# Reading a nanobody interface on a Fido domain protein

A glutamate sits in a loop of the target, a Fido domain-containing protein from Rhodoplanes, where two binding loops of the starting nanobody meet. Beside it lies a valine, and nearby helices offer a mix of small, polar and charged side chains.

Target sequence: MLDLAAIEASLRVVAHAFVRLNLSLQDLRESPDEGWIDRMMAGYAAVDDLVHRKVDLFAFGHLRDWLELNALVLCGTDAVVRADAAGHLAATEQRFYERADGGIRDIVEWHALHAHETPWRRAAGVYIRMLSTPELFVEGNHRTGTLIMSWVLAREGLPPIALTLDNAKALLDWSGVFKARSKAGLRLRLEMPWLKNRFAAVLEQSACPAFRRAGVRPGAAV

Starting nanobody: EVQLVESGGGLVQAGGSLRLFCAASGFTFSRARMAWLRQAPGKRREWVALILNDGSTLYADSVKDRFTISRDNAKNTVSLQMNSLKPEDTAIYFCARTKNGRYDLWGQGTQVTVSS

Computed backbone of the complex, before any changes:
Amino acid sequence: MLDLAAIEASLRVVAHAFVRLNLSLQDLRESPDEGWIDRMMAGYAAVDDLVHRKVDLFAFGHLRDWLELNALVLCGTDAVVRADAAGHLAATEQRFYERADGGIRDIVEWHALHAHETPWRRAAGVYIRMLSTPELFVEGNHRTGTLIMSWVLAREGLPPIALTLDNAKALLDWSGVFKARSKAGLRLRLEMPWLKNRFAAVLEQSACPAFRRAGVRPGAAV
Amino acid sequence: EVQLVESGGGLVQAGGSLRLFCAASGFTFSRARMAWLRQAPGKRREWVALILNDGSTLYADSVKDRFTISRDNAKNTVSLQMNSLKPEDTAIYFCARTKNGRYDLWGQGTQVTVSS
Repeated sequence: MLDLAAIEASLRVVAHAFVRLNLSLQDLRESPDEGWIDRMMAGYAAVDDLVHRKVDLFAFGHLRDWLELNALVLCGTDAVVRADAAGHLAATEQRFYERADGGIRDIVEWHALHAHETPWRRAAGVYIRMLSTPELFVEGNHRTGTLIMSWVLAREGLPPIALTLDNAKALLDWSGVFKARSKAGLRLRLEMPWLKNRFAAVLEQSACPAFRRAGVRPGAAV
Repeated sequence: EVQLVESGGGLVQAGGSLRLFCAASGFTFSRARMAWLRQAPGKRREWVALILNDGSTLYADSVKDRFTISRDNAKNTVSLQMNSLKPEDTAIYFCARTKNGRYDLWGQGTQVTVSS
């Protein structure tokens, strides 16, 4: 299970340091808009619930949960915001299902072929497939990808991934590497085994045991 | 000043074609995701087409294969080529910038009227 309070505290520390952090990155990033932490925390709360209910995100009936995680990182839970974004969310769903050269089918098939690998390697590979072009979603691929990796890890009893001052440069710089790759490209096909294993090591070094909470939720016995 | 200005609207016969333009200023256009939306009389605004910063495009089912969105980053313009127009395409067409699934900047709109 996820320690949501510890995750939120870490994100607030990173946000406070964002300007200095951004200057250290390989490529400058846009400043996050107001409320991005609250939207990410809605996403982590949803991941915690999925892990608790033992939902398999790769199962046929649960692929729509990926779309909900993406909607959470973009819009949060506010019904008015979601209504205003309905066209964008519909476009995202079209891209998610309708891309023969990518989309969710690519990721599900890749994961099935690599199901024997460690959770770190499976999380890394899924993330690379989400971010390499064509990206899975219209927007929010980095944020949603972090939630998906967190689900892959947390369901195996491992810490989720959230930004810290110590891991932010590595996680953000590697995401730029993956976005520069094409799923159809020869470069990614040849690099994929090495790239996946390298990023899996980064994820393992980035893991924070404090973000994982023991399996009993406060108030569950009420 | 950050703004979007649409042009190219007008009256056209059913089956005809029309090209809309949107001029953008005051922001880094090449990094923006841009959309066309429309609002028919008495109806809610609906999205029509979306173009990402990498040039990939998405369309509402009602306009797929008839409309083409494109961008020119050198001129900071988004355009919408509308072919095989139908009376139900009659609407005010808006250019918008999208960020975090929301439309945070809008043009004034341009009227398109398709007669029978």

Everything said here about structures and binding comes from computed predictions, not measurements. Residues are numbered sequentially along each chain, without an antibody numbering scheme. Each step makes one replacement in the template, the best design so far, and is compared with it.

## CDR3 and the CDR2 flank

Step 1. Were the binder to take on p.Gly101Ala, predicted binding would improve. In CDR3, the third binding loop, Gly101 offers only a backbone hydrogen bond to that loop glutamate, target Glu139. Alanine keeps the bond and rests its methyl group against target Leu74 and His88, probably filling a small gap. This variant becomes the template.

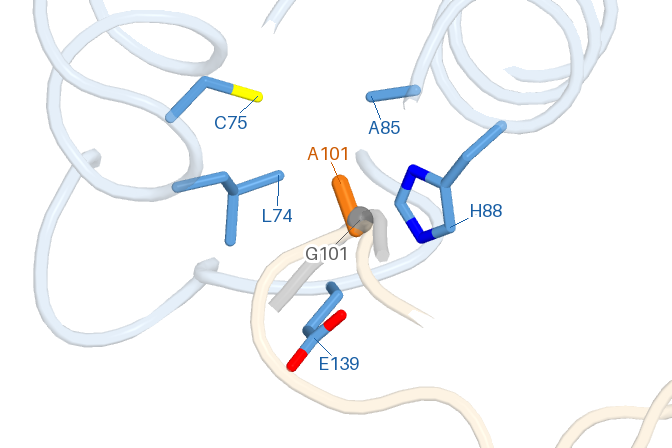
The p.Gly101Ala replacement near target Leu74, His88 and Glu139, with the old residue gray, the new one orange and target residues blue. Dashes in these pictures mark polar contacts in a single prediction; the text goes by what most predictions agree on, which may be fewer bonds.

Step 2. For p.Asn100Asp, the predicted change in binding is a decrease. Binder Asn100, in CDR3, hydrogen-bonds to target Asp33 and Arg143. Aspartate forms a salt bridge with that arginine but brings negative charge close to target Asp33 and Glu139. Repulsion plausibly outweighs both the bridge and a new bond from binder Arg33 to the backbone of target Val138. Asn100 stays.

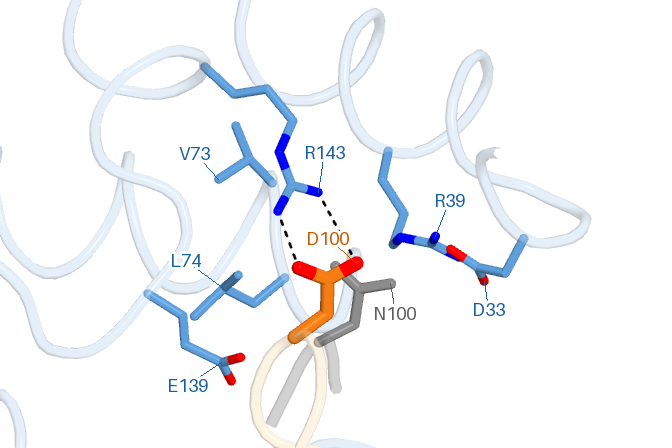
The p.Asn100Asp replacement among target Asp33, Glu139 and Arg143.

Step 3. The p.Ser56Ile variant shows poorer modelled binding. In CDR2, Ser56 hydrogen-bonds to target Arg95, whereas isoleucine only grazes it. Trading a hydroxyl for hydrocarbon seems to remove a polar partner without supplying useful packing, and the template keeps serine.

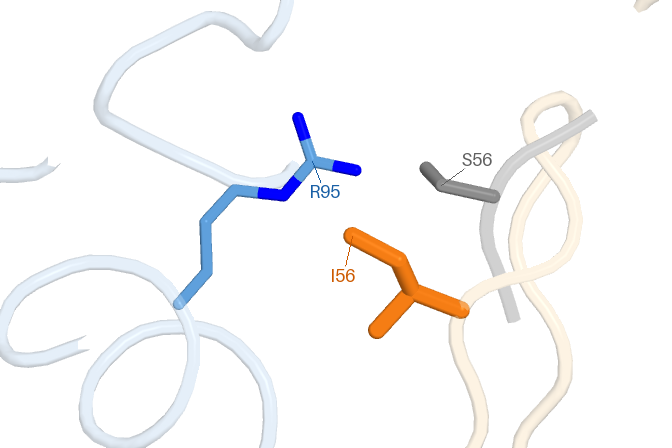
The p.Ser56Ile replacement beside target Arg95.

Step 4. The expected effect of p.Lys99Arg on affinity is negligible. Both CDR3 side chains bond to the backbone of target Ser31, but arginine loses lysine's salt bridge with target Glu30. That bridge may contribute little, as often happens when water competes for the charges. The template is unchanged.

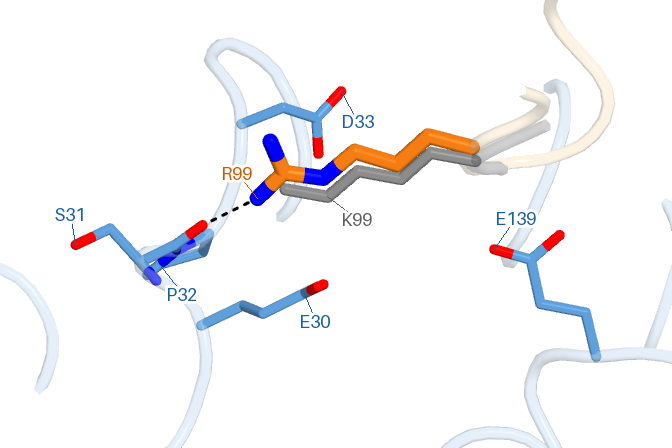
The p.Lys99Arg replacement near target Glu30 and Ser31.

Step 5. Were the binder to adopt p.Arg102Glu, the predicted result would be a large loss of binding. Arg102 in CDR3 lies against target Val81 and close to the positive target Arg39, so reversing its charge looks attractive. Yet glutamate gains no salt bridge and hardly reaches the valine. Lost packing may contribute, though the contacts do not explain so large a drop. Arg102 remains.

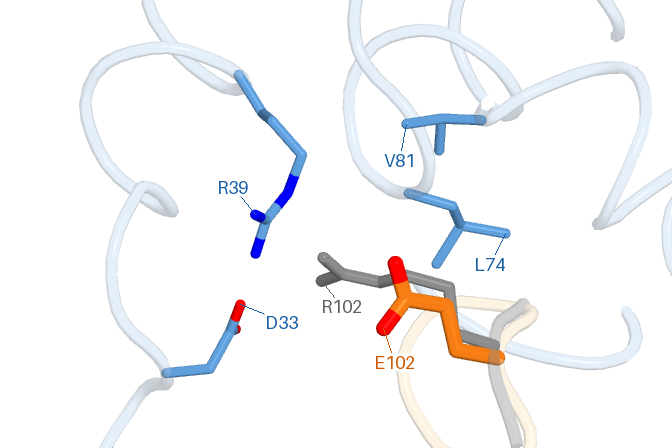
The p.Arg102Glu replacement with target Arg39 and Val81.

Step 6. For p.Asn100Thr, the computed change in binding is a large decrease. The backbone bond to target Glu139 survives, but the bonds to target Asp33 and Arg143 disappear, as does contact with target Leu74. Threonine branches close to the backbone and probably cannot reach these partners. Elsewhere, binder Arg102 leaves target Val81, while binder Leu52 gains contact with target Arg95. Asparagine is kept.

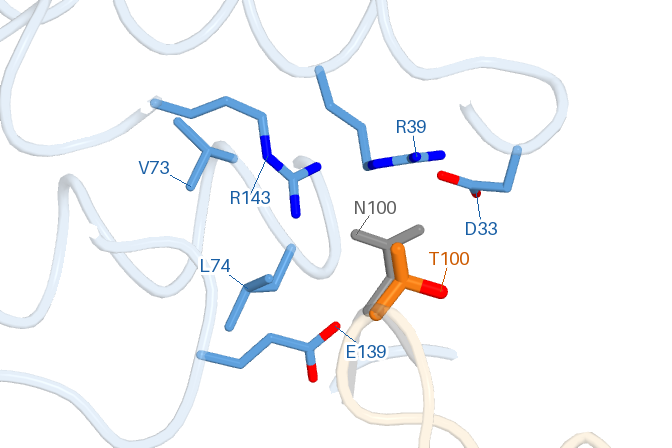
The p.Asn100Thr replacement among target Asp33, Leu74 and Arg143.

## Beside the target's Val138 and Glu139

Step 7. The p.Leu52Asp variant shows much poorer predicted binding. Leu52 in CDR2 makes a hydrophobic contact with target Val138. Aspartate gives this up and sits near the negative target Glu135, so it likely pays for both lost packing and repulsion. The template retains leucine.

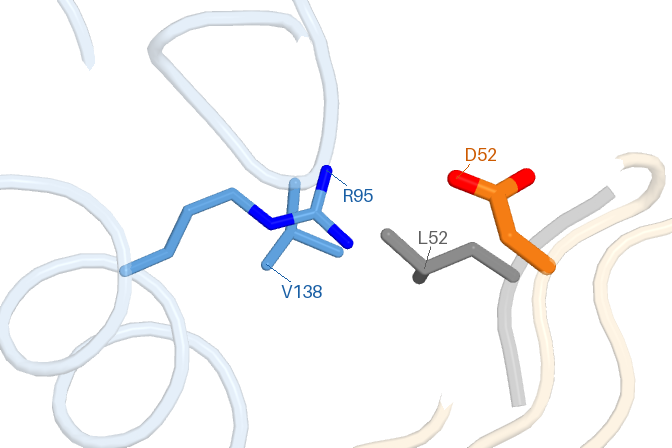
The p.Leu52Asp replacement near target Val138 and Arg95.

Step 8. The expected effect of p.Thr98Gln on affinity is strongly detrimental. Thr98 in CDR3 only brushes target His88 and Glu139, and glutamine hydrogen-bonds to both. However, binder Leu52 loses its contact with target Val138. The longer side chain may shift the surrounding interface, which is a reason to look beyond the replaced residue when judging new bonds. Thr98 stays.

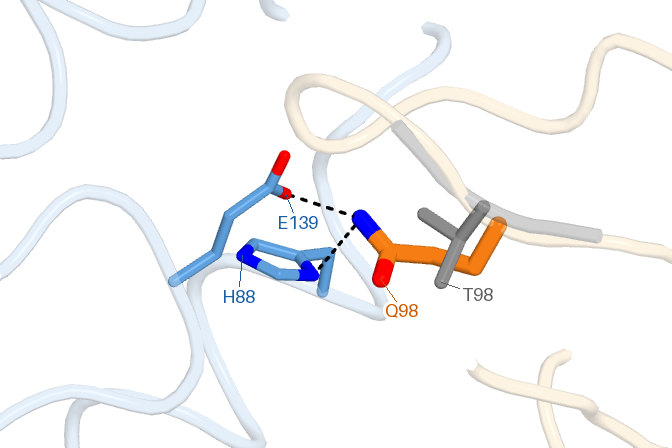
The p.Thr98Gln replacement beside target His88 and Glu139.

## CDR2 along the target helix

Step 9. Were the binder to take on p.Leu58Tyr, modelled binding would improve greatly. Leu58 rests on target Ala91 and Gln94. Tyrosine preserves both contacts and extends to target Arg95, lying against it and forming a hydrogen bond. A broad ring with a polar tip appears well suited to this partly polar helix face. Binder Tyr59 also gains a backbone bond to target Gln94, although binder Arg102 loses contact with target Val81. The template now carries Tyr58 and Ala101.

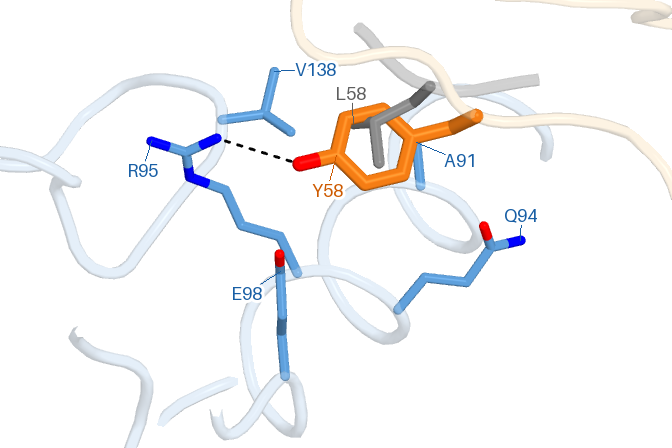
The p.Leu58Tyr replacement against target Ala91, Gln94 and Arg95.

Step 10. For p.Tyr59Leu, the predicted change in binding is essentially none. Binder residue 59 bonds to target Gln94 through its backbone, which leucine does too. The side chain therefore seems to matter little to the interface, and the template keeps Tyr59.

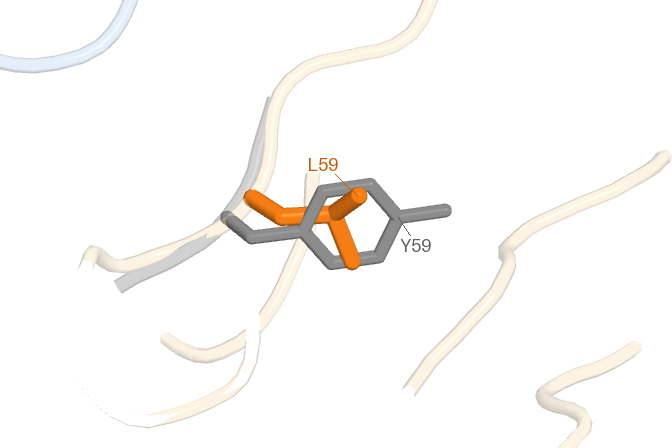
The p.Tyr59Leu replacement, with no target residue near enough to be drawn.

## CDR3 at the acidic loop

Step 11. The p.Asn100Arg variant shows about the same computed binding. Arginine gives up the hydrogen bonds to target Asp33 and Arg143. Instead it lies along that aspartate, forms a salt bridge with target Glu30 and bonds to the backbone of target Ser31. The backbone bond to target Glu139 persists, while binder Asp54 loses a bridge to target Arg95. Gains and losses apparently balance, and Asn100 stays.

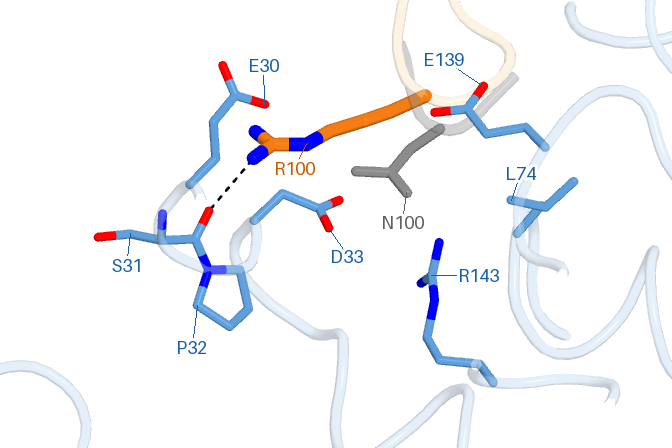
The p.Asn100Arg replacement near target Glu30, Ser31, Asp33 and Arg143.

Step 12. From p.Lys99Phe, no clear effect on affinity is expected. Phenylalanine cannot make lysine's salt bridge with target Glu30 and merely skims target Glu139. Two very different replacements have now lost this bridge without evident cost, suggesting that it is dispensable. Lys99 remains in the template.

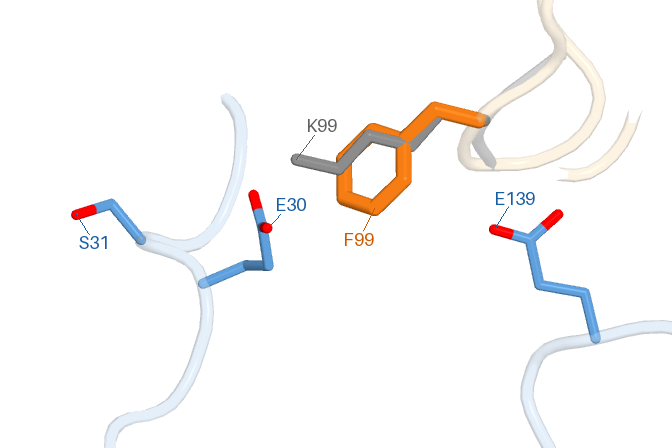
The p.Lys99Phe replacement with target Glu30 and Glu139.

## CDR1 and its neighbouring loops

Step 13. Were the binder to adopt p.Arg33Tyr, predicted binding would improve. Arg33 in CDR1 touches target Glu139 and forms a salt bridge with it. Tyrosine instead covers both target Val138 and Glu139 and hydrogen-bonds to the valine's backbone. This broader fit seems worth more than the charge pairing, even though binder Asp54 also loses its bridge to target Arg95. Tyr33 joins the template.

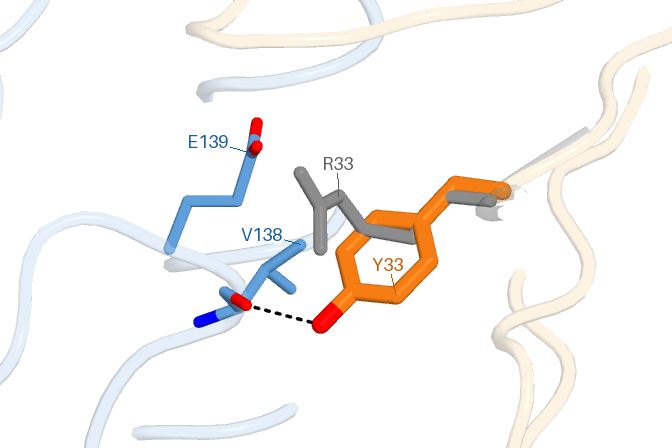
The p.Arg33Tyr replacement beside target Val138 and Glu139.

Step 14. For p.Tyr58Asp, the modelled change in binding is a large decrease. Aspartate forms salt bridges from CDR2 to target Arg95 and Arg99 but abandons target Ala91 and Gln94. Other contacts rearrange too: binder Tyr33 loses its bond to the backbone of target Val138, and binder Asp54 approaches the like-charged target Glu135. Binder Leu50 and Ser56 gain contacts with target Val138 and Arg95 respectively, but the gains apparently cannot replace the ring's fit. Tyr58 is kept.

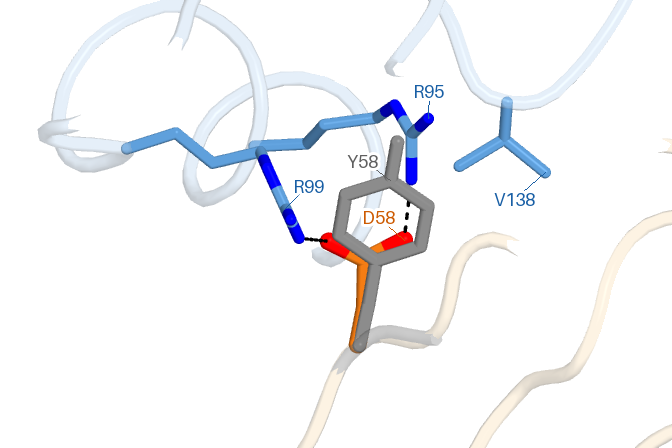
The p.Tyr58Asp replacement near target Arg95, Arg99 and Val138, with the old binder superimposed on the new pose.

Step 15. The p.Tyr58Gly variant shows much poorer predicted binding. Without a side chain, the packing along the helix and the bond to target Arg95 vanish, leaving only a faint touch on target Gln94. Since no charge is introduced, this supports the inference that the tyrosine itself matters. It stays in the template.

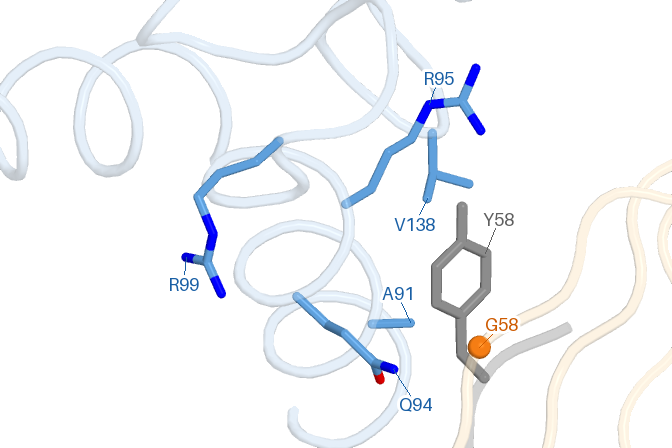
The p.Tyr58Gly replacement facing target Ala91, Gln94 and Arg95.

Step 16. The expected effect of p.Ala101Arg on affinity is detrimental. Arginine keeps alanine's contacts in CDR3, reaches target Cys75 and Ala85, and bonds to the backbone of target Leu74. However, it comes close to the positive target Arg39, and binder Arg102 loses its own bond to that same leucine. Repulsion and competition between neighbours may outweigh the added contact. Ala101 remains.

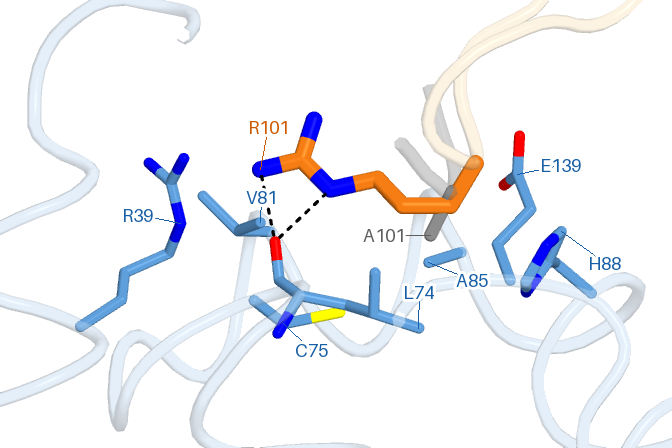
The p.Ala101Arg replacement among target Arg39, Leu74, Cys75, Ala85 and His88.

Step 17. Were the binder to take on p.Tyr33Thr, the computed result would be weaker binding. Where tyrosine spans target Val138 and Glu139, threonine makes no lasting contact, presumably because it is too short. Binder Asp54 and Ser56 gain polar contacts with target Arg95, but these do not appear to compensate. Tyr33 stays.

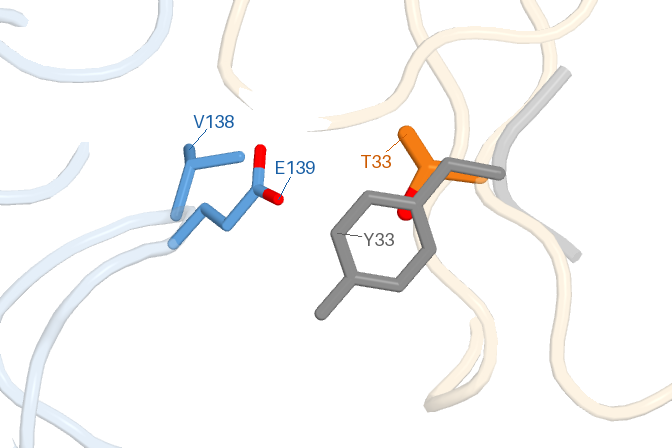
The p.Tyr33Thr replacement beside target Val138 and Glu139.

## The whole interface

The best design is p.Arg33Tyr/p.Leu58Tyr/p.Gly101Ala. It is predicted to bind far better than the starting nanobody, and its interface is modelled with confidence.

Final sequence: EVQLVESGGGLVQAGGSLRLFCAASGFTFSRAYMAWLRQAPGKRREWVALILNDGSTYYADSVKDRFTISRDNAKNTVSLQMNSLKPEDTAIYFCARTKNARYDLWGQGTQVTVSS

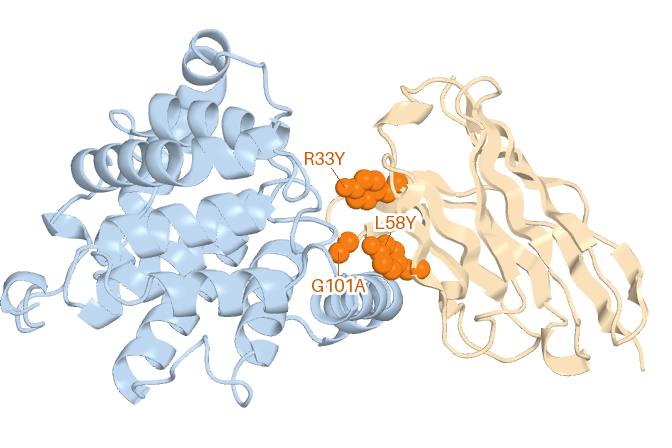
The final complex, with the target pale blue, the binder pale orange and the side chains that differ from the start as orange spheres.

The predictions favor tyrosine at binder position 58, lying along target Ala91, Gln94 and Arg95, and another at position 33, covering target Val138 and Glu139. They favor hydrophobic binder Leu52 against the same valine, polar Ser56 over isoleucine, and a small alanine at 101 against target Leu74 and His88. Binder position 100 seems to need a side chain that reaches and complements the target's acidic loop, as asparagine and arginine do. Binder positions 59 and 99 tolerate the replacements tried. Framework Trp47 rests on target Gly87, Ala90 and Ala91, but its importance is untested.

The predictions disfavor acidic residues at binder positions 52, 58, 100 and 102, short side chains at 33 and 58, threonine at 100, glutamine at 98 and arginine at 101. On this surface, they favor well-fitted packing supported by hydrogen bonds over extra polar contacts that disturb a neighbour or bring like charges together.